Engineer: Let's start with the complex itself. The target is a glycosyl transferase family 28 C-terminal domain-containing protein from an unclassified Bacteroidota, and the sequence shown may be just one domain of it: MDIYRNVAVISGLEPHRTILQERLLKLFARKAEKSLIVEGKPADTVRHRQIYGVDVVSHLDDTDLAFVLQNADNIYCRSGYSTLMDLYALGINRATLIPTPGQTEQEYLAEYFANKGFEVMKQWEV
The binder is a 66-residue minibinder, and the first template is: EDEERREERRELRLQFFPEMFEYLMKLIEKFRENNGNPSFRDIRRKLRKEFKPFREEFEERFEEED

Computed backbone of the complex, before any changes:
């Protein structure tokens, strides 16, 4: 796995998964440093492509996911409790959390972590 | 009156998720203490195993207090 300065790990159901991916793709395309989007779309094989200079992968196994997250400068992800537990397990205490609109659980977890080293962006602000 | 009860139940549920996260963090720390230096995969497996019973236990306690 390469090292990416900007990493997004997307999860959750459509249409919000695609909406967030498209917004992050535009955001990352303007950055000079190498960026990766993990789509959250598991399949039999990992699919990798490049869009506007941004690497996009369907999913990562545990080893590759840990590697890209632990080497990233900027992490963007949903504020689901399983994602937050993954970050905790990896010793990661900084990320930009983007709660799924209308998902009350994610909105409250984002608010709870906002002053604990995490930043929060609403999806339409991305 | 009924709206106030619904709002109170909603607020109690919305407090649940940070408390559940803190509980799971404590479980991870205890798991690390008991198992040396577990890998990320081991910790994820532990979390998946613990999530369902924890949610069921919290819902039972929450409903009794309500």
């Amino acid at each position: 796995m390469d090292i990416y300065r900007n990493v997004a790990v997307i999860s959750g159901l459509e249409p919000h998964r695609t909406i967030l991916q498209e917004r992050l793709l535009k955001l990352f395309a303007r950055k000079a440093e190498k960026s990766l989007i993990v789509e959250g779309k598991p399949a039999d094989t990992v699919r990798h492509r490049q869009i506007y200079g941004v690497d996009v992968v369907s999913h990562l196994d545990d080893t590759d996911l840990a590697f890209v997250l632990q080497n990233a400068d900027n992490i963007y992800c949903r504020s689901g409790y399983s994602t937050l537990m993954d970050l905790y397990a990896l010793g990661i205490n900084r990320a930009t959390l983007i709660p799924t609109p209308g998902q009350t659980e994610q909105e409250y977890l984002a608010e709870y972590f906002a002053n604990k080293g995490f930043e929060v962006m609403k999806q339409w602000e991305v | 009156e009924d709206e106030e009860r619904r709002e109170e139940r909603r607020e109690l549920r919305l407090q649940f998720f940070p408390e559940m996260f803190e509980y799971l963090m404590k479980l991870i720390e205890k798991f690390r203490e008991n198992n040396g230096n577990p890998s990320f995969r081991d910790i994820r497996r532990k979390l998946r195993k613990e999530f369902k019973p924890f949610r069921e236990e919290f819902e039972e306690r929450f409903e009794e207090e309500d």
How does it sit?

Analyst: Two binder helices lie against helices of the target. Along helix 1, L14 packs against the target's Y108, F17 against E105, and M20, F21 and L24 around Y81 and M85. M25 and I28 reach M85 and Y88. E22 and E29 hydrogen-bond to Y112 and Y88, and R32 to the backbone of A89. On helix 2, F40 nestles among D62, A66, D86, A89 and L90, flanked by R41 and R44, which form salt bridges with the target's acids. I43 touches A89, L47 touches M85 and F51 touches Y81. All of this is modelled, and the ranking of variants comes from computed interface scores, not from experiments. Whether any of these designs really binds is unknown.

Engineer: The first variant carries the mutation R44A. What does R44 do in the template, and what happens without it?

Analyst: R44 forms salt bridges with the target's D62 and D86 and packs against D86. The variant is far inferior by the score, and the model finds no reliable placement for A44. A likely reason is charge: alanine leaves two acids without their positive partner.

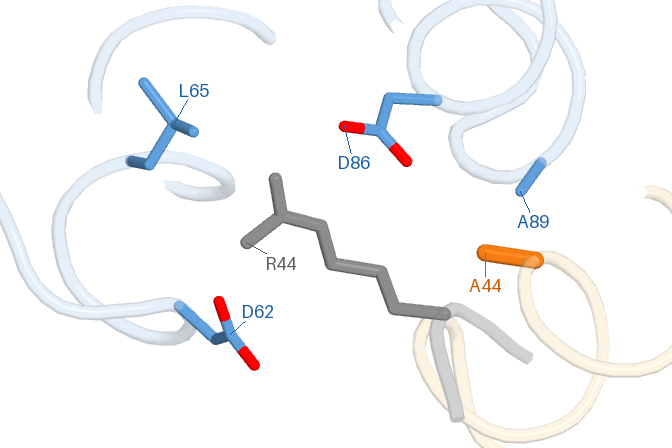
Close-up of R44A, with the old side chain in gray, the new one in orange and the target's D62, L65, D86 and A89 in blue. Throughout, dashed lines are the polar contacts of just the one model drawn; the discussion ignores those that don't recur across predictions.

Engineer: So R44 stays in the template. Next is F40Y, which only adds a hydroxyl to a ring that touches D62, A66, D86, A89 and L90.

Analyst: Predicted affinity falls sharply, and the template is kept. Y40 has no dependable modelled position, so there are no new contacts to read. The added polarity may be poorly tolerated where the ring meets A66, A89 and L90, but that is an inference.

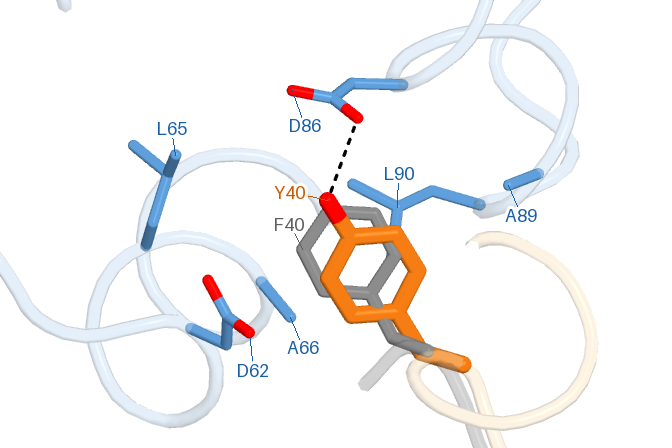
Close-up of F40Y, with the target's D62, L65, A66, D86, A89 and L90.

Engineer: Now a triple: R32E, R41Y and R44K. In the template, R32 hydrogen-bonds to the backbone of the target's A89, R41 packs on D62 and forms a salt bridge with it, and R44 pairs with D62 and D86.

Analyst: This variant is far inferior too, and the template does not change. None of the three new residues is placed with confidence. The set removes positive charge facing an acidic patch, which plausibly hurts, but the mutations came together and none can be singled out.

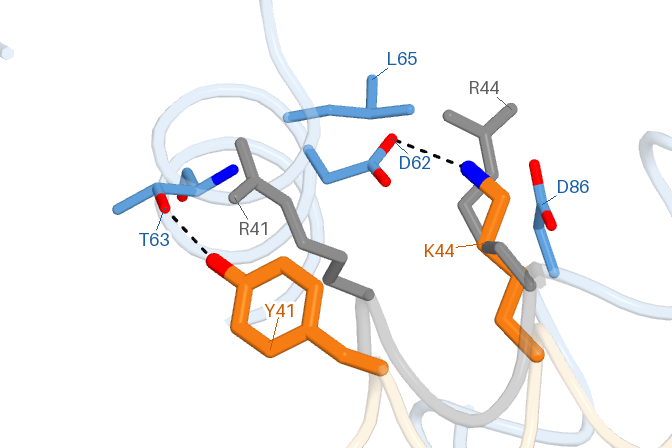
Close-up of R44K and R41Y, with the target's D62, T63, L65 and D86.

Engineer: Take R32 by itself, then. R32W trades that hydrogen bond to the backbone of A89 for a large aromatic side chain.

Analyst: By the score it is inferior, though not as drastically as the variants so far, and the template stands. W32 does pack against the target's A89, but the hydrogen bond is gone, and I28 loses its contact with M85. The likely reading is that bulk against a small alanine doesn't repay the lost polar contact.

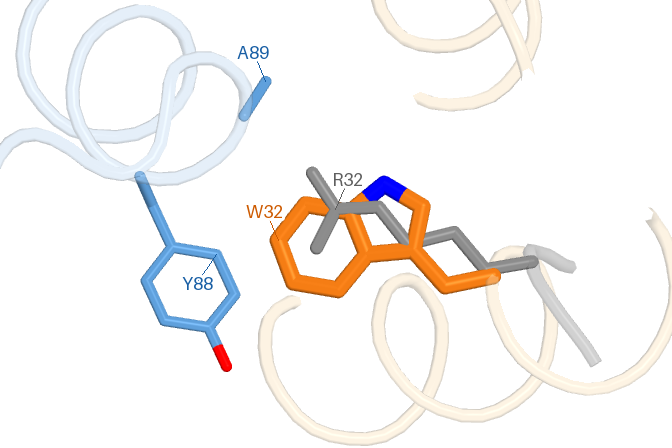
Close-up of R32W, with the target's Y88 and A89.

Engineer: Another triple: E29D, F40Y and I43N. E29 hydrogen-bonds to the target's Y88 and packs on it, F40 fills its pocket, and I43 packs on A89.

Analyst: Predicted affinity drops a long way, so the template is retained. The model gives no trustworthy placement for any of the three. F40Y is already far inferior alone, so it may account for much of this; the shares of E29D and I43N can't be separated, although a polar asparagine is an unpromising partner for A89.

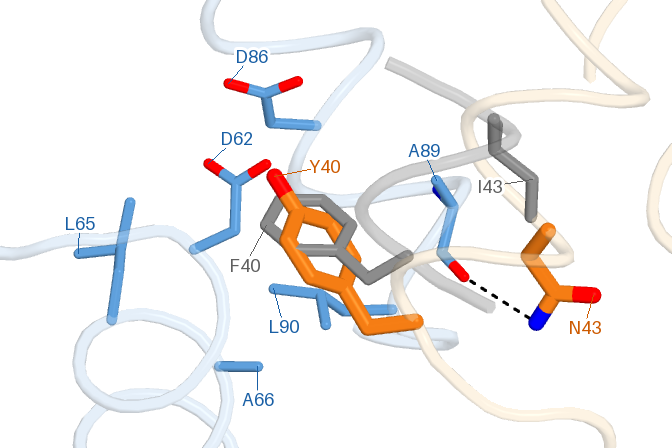
Close-up of F40Y and I43N, with the target's D62, L65, A66, D86, A89 and L90.

Engineer: Back to position 32, with R32Y. Tyrosine is aromatic like tryptophan, but it has a hydroxyl. Can it stand in for the arginine at A89?

Analyst: It can't, according to the prediction: the variant is inferior and the template remains. Y32 isn't placed confidently, so its contacts are unknown. Together with R32W, this suggests that the arginine's hydrogen bond is hard to replace with an aromatic ring.

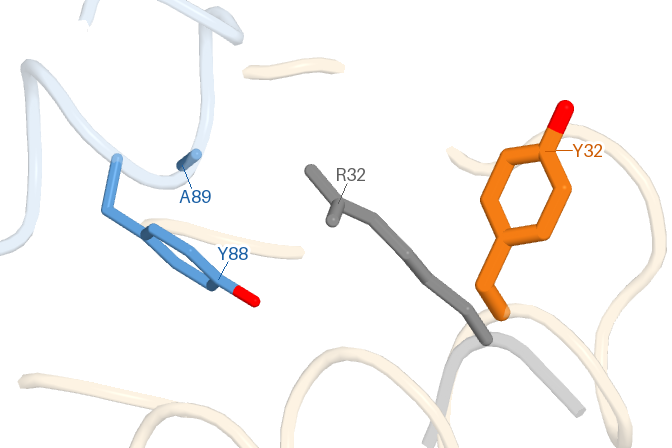
Close-up of R32Y, with the target's Y88 and A89.

Engineer: The next variant reshapes the greasy surface with F21I, I28W and F51L. F21 touches the target's Y81, L84, M85 and F113, I28 touches M85 and Y88, and F51 touches Y81.

Analyst: The combination is inferior, and the template holds. All three positions lack a reliable modelled pose, so the contacts don't say which mutation matters, or why.

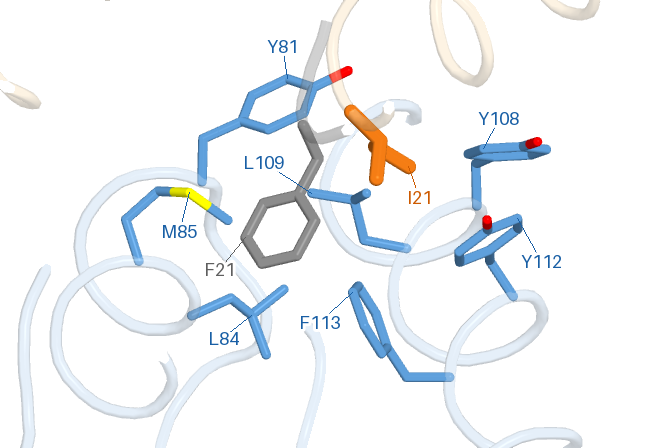
Close-up of F21I, with the target's Y81, L84, M85, Y108, L109, Y112 and F113.

Engineer: Something gentler: I43V, which trims one carbon from the side chain that packs on A89.

Analyst: The score is essentially level, and the template is not replaced. V43 still packs on the target's A89, while E29 loses its packing on Y88. The two side chains are similar in size and equally greasy, which probably explains the small effect.

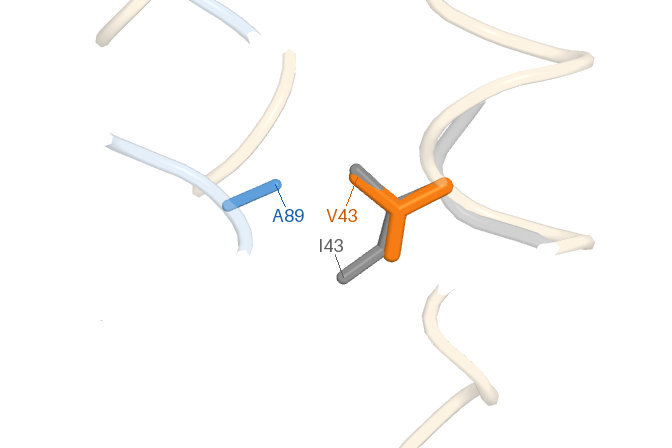
Close-up of I43V, with the target's A89.

Engineer: Now the start of helix 1. L14K puts a charge where leucine packs on the target's Y108.

Analyst: This variant is superior by the score and becomes the new template. K14 still packs against Y108 and adds a salt bridge with the target's E111. The likely gain is the pairing of opposite charges without giving up the packing.

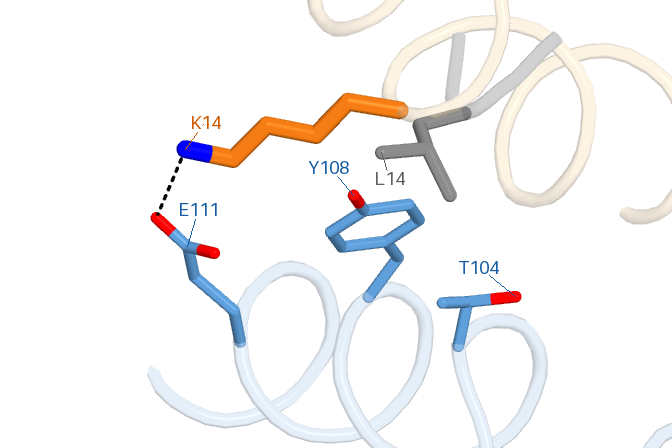
Close-up of L14K, with the target's T104, Y108 and E111.

Engineer: With K14 in place, try R10L, E22F and R44Y. R10 makes only slight contact with Y108, E22 hydrogen-bonds to Y112 and packs on it, and R44 holds D62 and D86.

Analyst: Predicted affinity falls heavily, and the K14 template is kept. None of the new side chains has a believable position. Losing R44's charge is a plausible contributor, given how poorly R44A scores alone, but the effects of R10L and E22F can't be isolated.

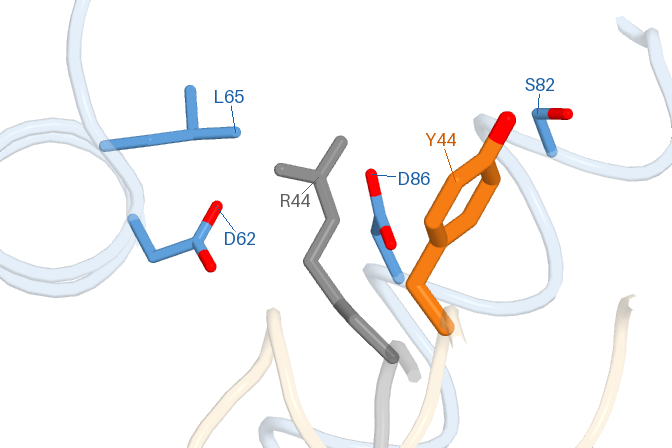
Close-up of R44Y laid onto the earlier design's pose, with the target's D62, L65, S82 and D86.

Engineer: F51Y next. In this template F51 packs on the target's Y81 and M85.

Analyst: There is no real change in score, so the template stays as it is. Y51 keeps Y81 but lets go of M85. The retained aromatic contact may be what holds the prediction steady.

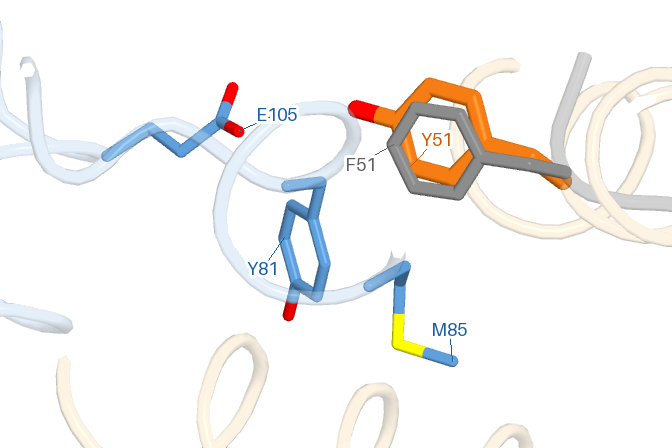
Close-up of F51Y, with the target's Y81, M85 and E105.

Engineer: What about L24I? It has the same atoms in a different shape, at a residue that packs on M85.

Analyst: The variant is inferior, and the template carries on. I24 only grazes the target's M85. Elsewhere, K14 loses its salt bridge with E111 while its backbone gains a hydrogen bond to Y108, E22 loses its hydrogen bond to Y112, and the one from F17's backbone to Y81 disappears. The branched side chain probably suits M85 less well.

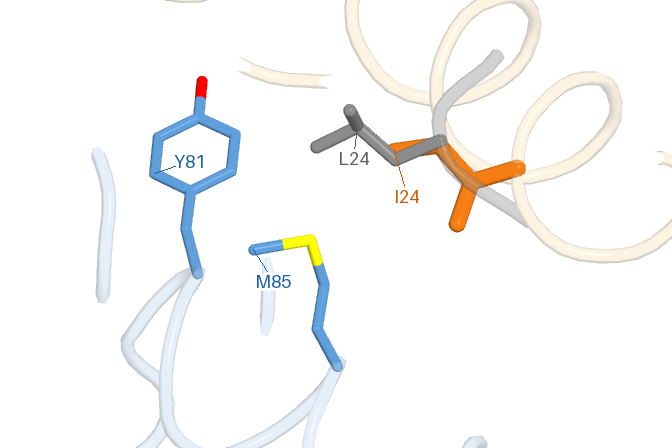
Close-up of L24I, with the target's Y81 and M85.

Engineer: Position 21 comes up again, alone this time: F21V. The phenylalanine covers Y81, L84, M85 and F113, so valine gives up a lot of size.

Analyst: Even so, the variant is superior and becomes the template. V21 packs on the target's Y81, M85, L109 and F113. E22 gains a salt bridge with K116, and M25 now packs on M85, while F17 loses its contacts with Y81 and R55 its salt bridge with E105. A smaller greasy side chain may let its surroundings settle better, though the contacts don't prove it.

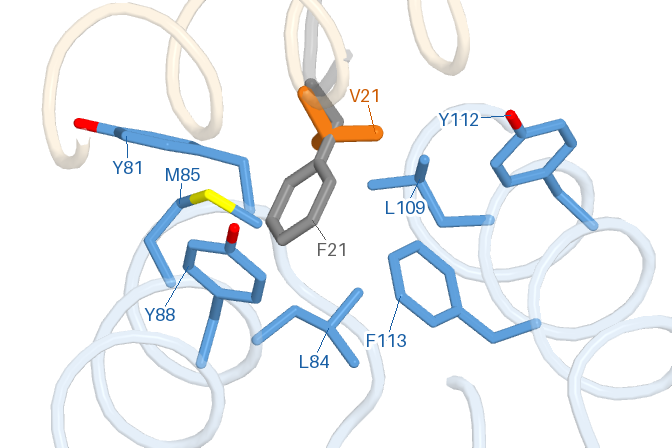
Close-up of F21V, with the target's Y81, L84, M85, Y88, L109, Y112 and F113.

Engineer: On the V21 template, combine M20K, L24I and E29D. M20 packs on Y81, L24 on Y81 and M85, and E29 both hydrogen-bonds to Y88 and packs on it.

Analyst: The set is inferior by the score, and V21 remains in an unchanged template. K20 hardly meets the target's Y81, whereas I24 and D29 keep their partners and F54 newly packs on Y81. The weakened contact at position 20 may matter, but the trio can't be untangled.

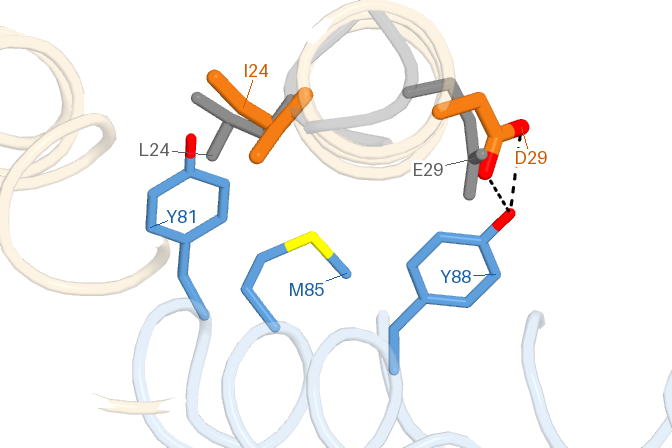
Close-up of L24I and E29D, with the target's Y81, M85 and Y88.

Engineer: K14M, I28E and E29L come as another set. K14 packs on Y108, I28 on Y88, and E29 hydrogen-bonds to Y88 and packs on it.

Analyst: Far inferior, so the template is untouched. M14 still packs on the target's Y108 and E28 on Y88, but L29 holds no steady contact. V21 shifts to Y112, losing Y81, M85 and L109, and a new salt bridge from R48 to D86 doesn't compensate. The loss of E29's polar contact may contribute, without being shown to be the cause.

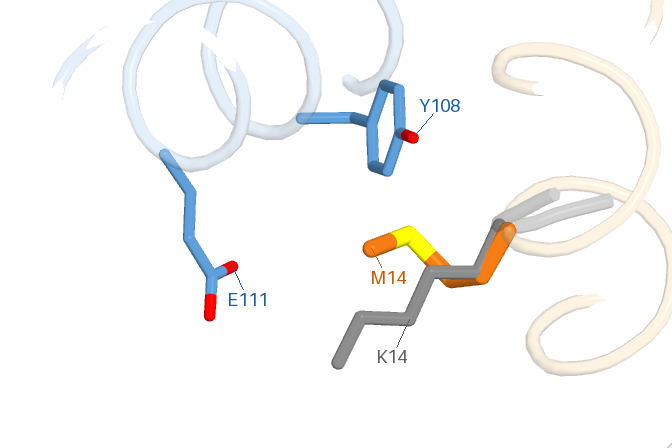
Close-up of K14M, with the target's Y108 and E111.

Engineer: P18D replaces a proline that packs on Y112 with an acid. Does that upset helix 1?

Analyst: Not by the score, which is about even; the template is kept. D18 hydrogen-bonds to the target's Y108 in place of the packing on Y112. F17 gains contacts with Y81 and T104 but leaves L109, and V21 loses M85 and L109. Gains and losses seem to offset each other.

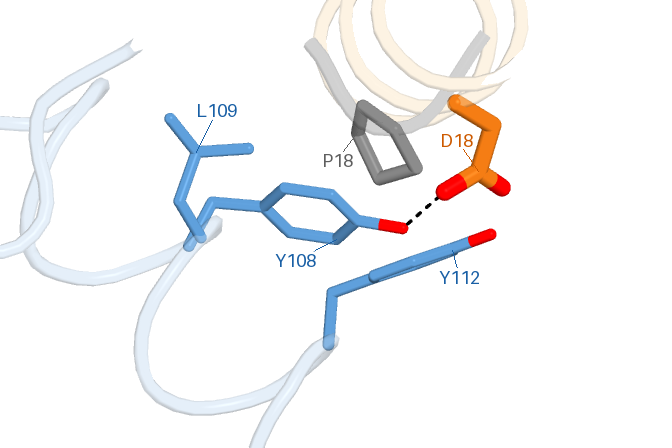
Close-up of P18D, with the target's Y108, L109 and Y112.

Engineer: Then V21R, a long charged side chain where valine packs on Y81, M85, L109 and F113.

Analyst: Predicted affinity falls steeply, and V21 stays in the template. R21 has no confident placement. The probable problem is a charge set among mostly greasy target side chains.

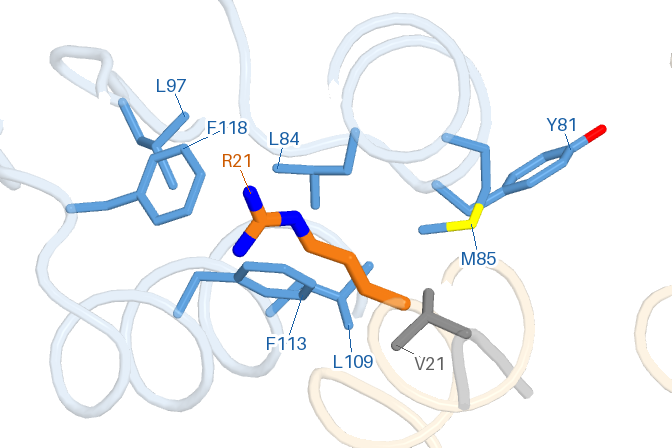
Close-up of V21R laid onto the earlier design's pose, with the target's Y81, L84, M85, L97, L109, F113 and F118.

Engineer: A triple again: I28L, I43L and F51H. The old residues pack on Y88, A89 and Y81, respectively.

Analyst: The trio is superior and becomes the template. L28 packs on the target's Y88 and now A89 as well, L43 keeps A89, and H51 stays packed on Y81 while adding a hydrogen bond to it. P18 gains L109 and M25 gains F113, though V21 loses M85 and E22 loses its salt bridge with K116. The added hydrogen bond and packing plausibly help, but the credit belongs to the set.

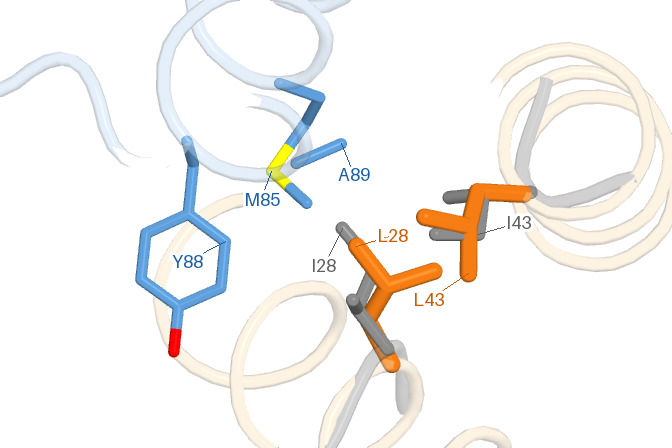
Close-up of I28L and I43L, with the target's M85, Y88 and A89.

Engineer: Does P18D behave the same way on this template, where P18 packs on both L109 and Y112?

Analyst: No. Here it is far inferior, and the template keeps its proline. D18 again hydrogen-bonds to the target's Y108, V21 reaches Y112, H51 hydrogen-bonds to E105, and L47's backbone does so to Y81. But K14 loses its salt bridge with E111, F17 loses L109 and M20 loses Y81. Those losses may weigh more, yet the contacts don't fully explain so large a drop.

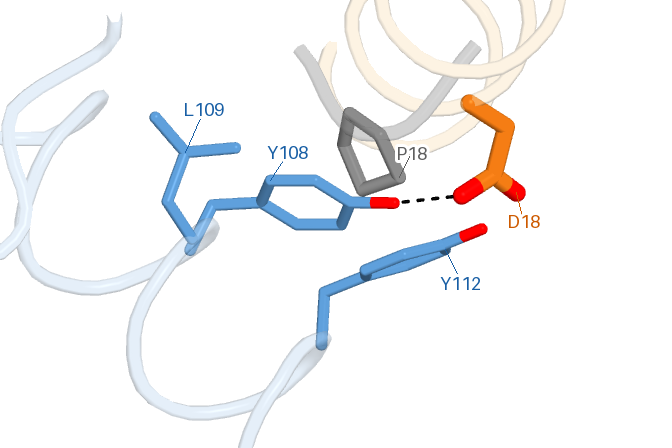
Close-up of P18D, with the target's Y108, L109 and Y112.

Engineer: Which design is best overall?

Analyst: The one with L14K, F21V, I28L, I43L and F51H. It is far superior to the starting design by the score, and its predicted interface is confident: EDEERREERRELRKQFFPEMVEYLMKLLEKFRENNGNPSFRDLRRKLRKEHKPFREEFEERFEEED

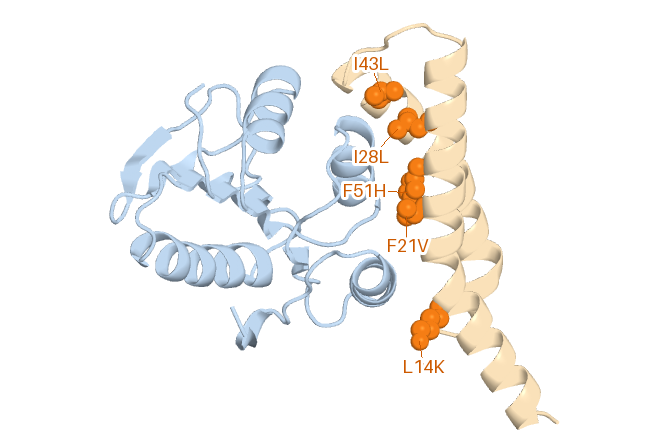
The whole final complex, with the target in pale blue, the binder in pale orange and the side chains that differ from the start as orange spheres.

Engineer: What, then, does this target want from a binder?

Analyst: The predictions favor positive charge facing the target's acids. R44, between D62 and D86, is the clearest case, since alanine there is far inferior; R41 bonds to D62 in the same way but is only tested within a set. At position 14, lysine is favored because it can pack on Y108 and pair with E111. R32 should keep its hydrogen bond to the backbone of A89, as neither tryptophan nor tyrosine replaces it.

The greasy positions want closely fitted side chains. F40 should stay phenylalanine, without even a hydroxyl. Position 21 favors compact valine over phenylalanine and rejects arginine, while isoleucine appears there only in an inferior set. Leucine is the better choice at 24. Position 43 accepts isoleucine or valine, and leucine there belongs to a superior set, as does leucine at 28. At 51, phenylalanine and tyrosine score alike, and histidine comes with that same superior set.

Some advice is less certain. Keeping E29 for Y88 and E22 for Y112 looks prudent, but their replacements are tested only in combinations. Proline at 18 is the safer choice, because aspartate is neutral on one template and far inferior on another. What to avoid, above all, is removing the charge that faces D62 and D86, or putting polar or charged groups into the greasy contacts around F40 and V21.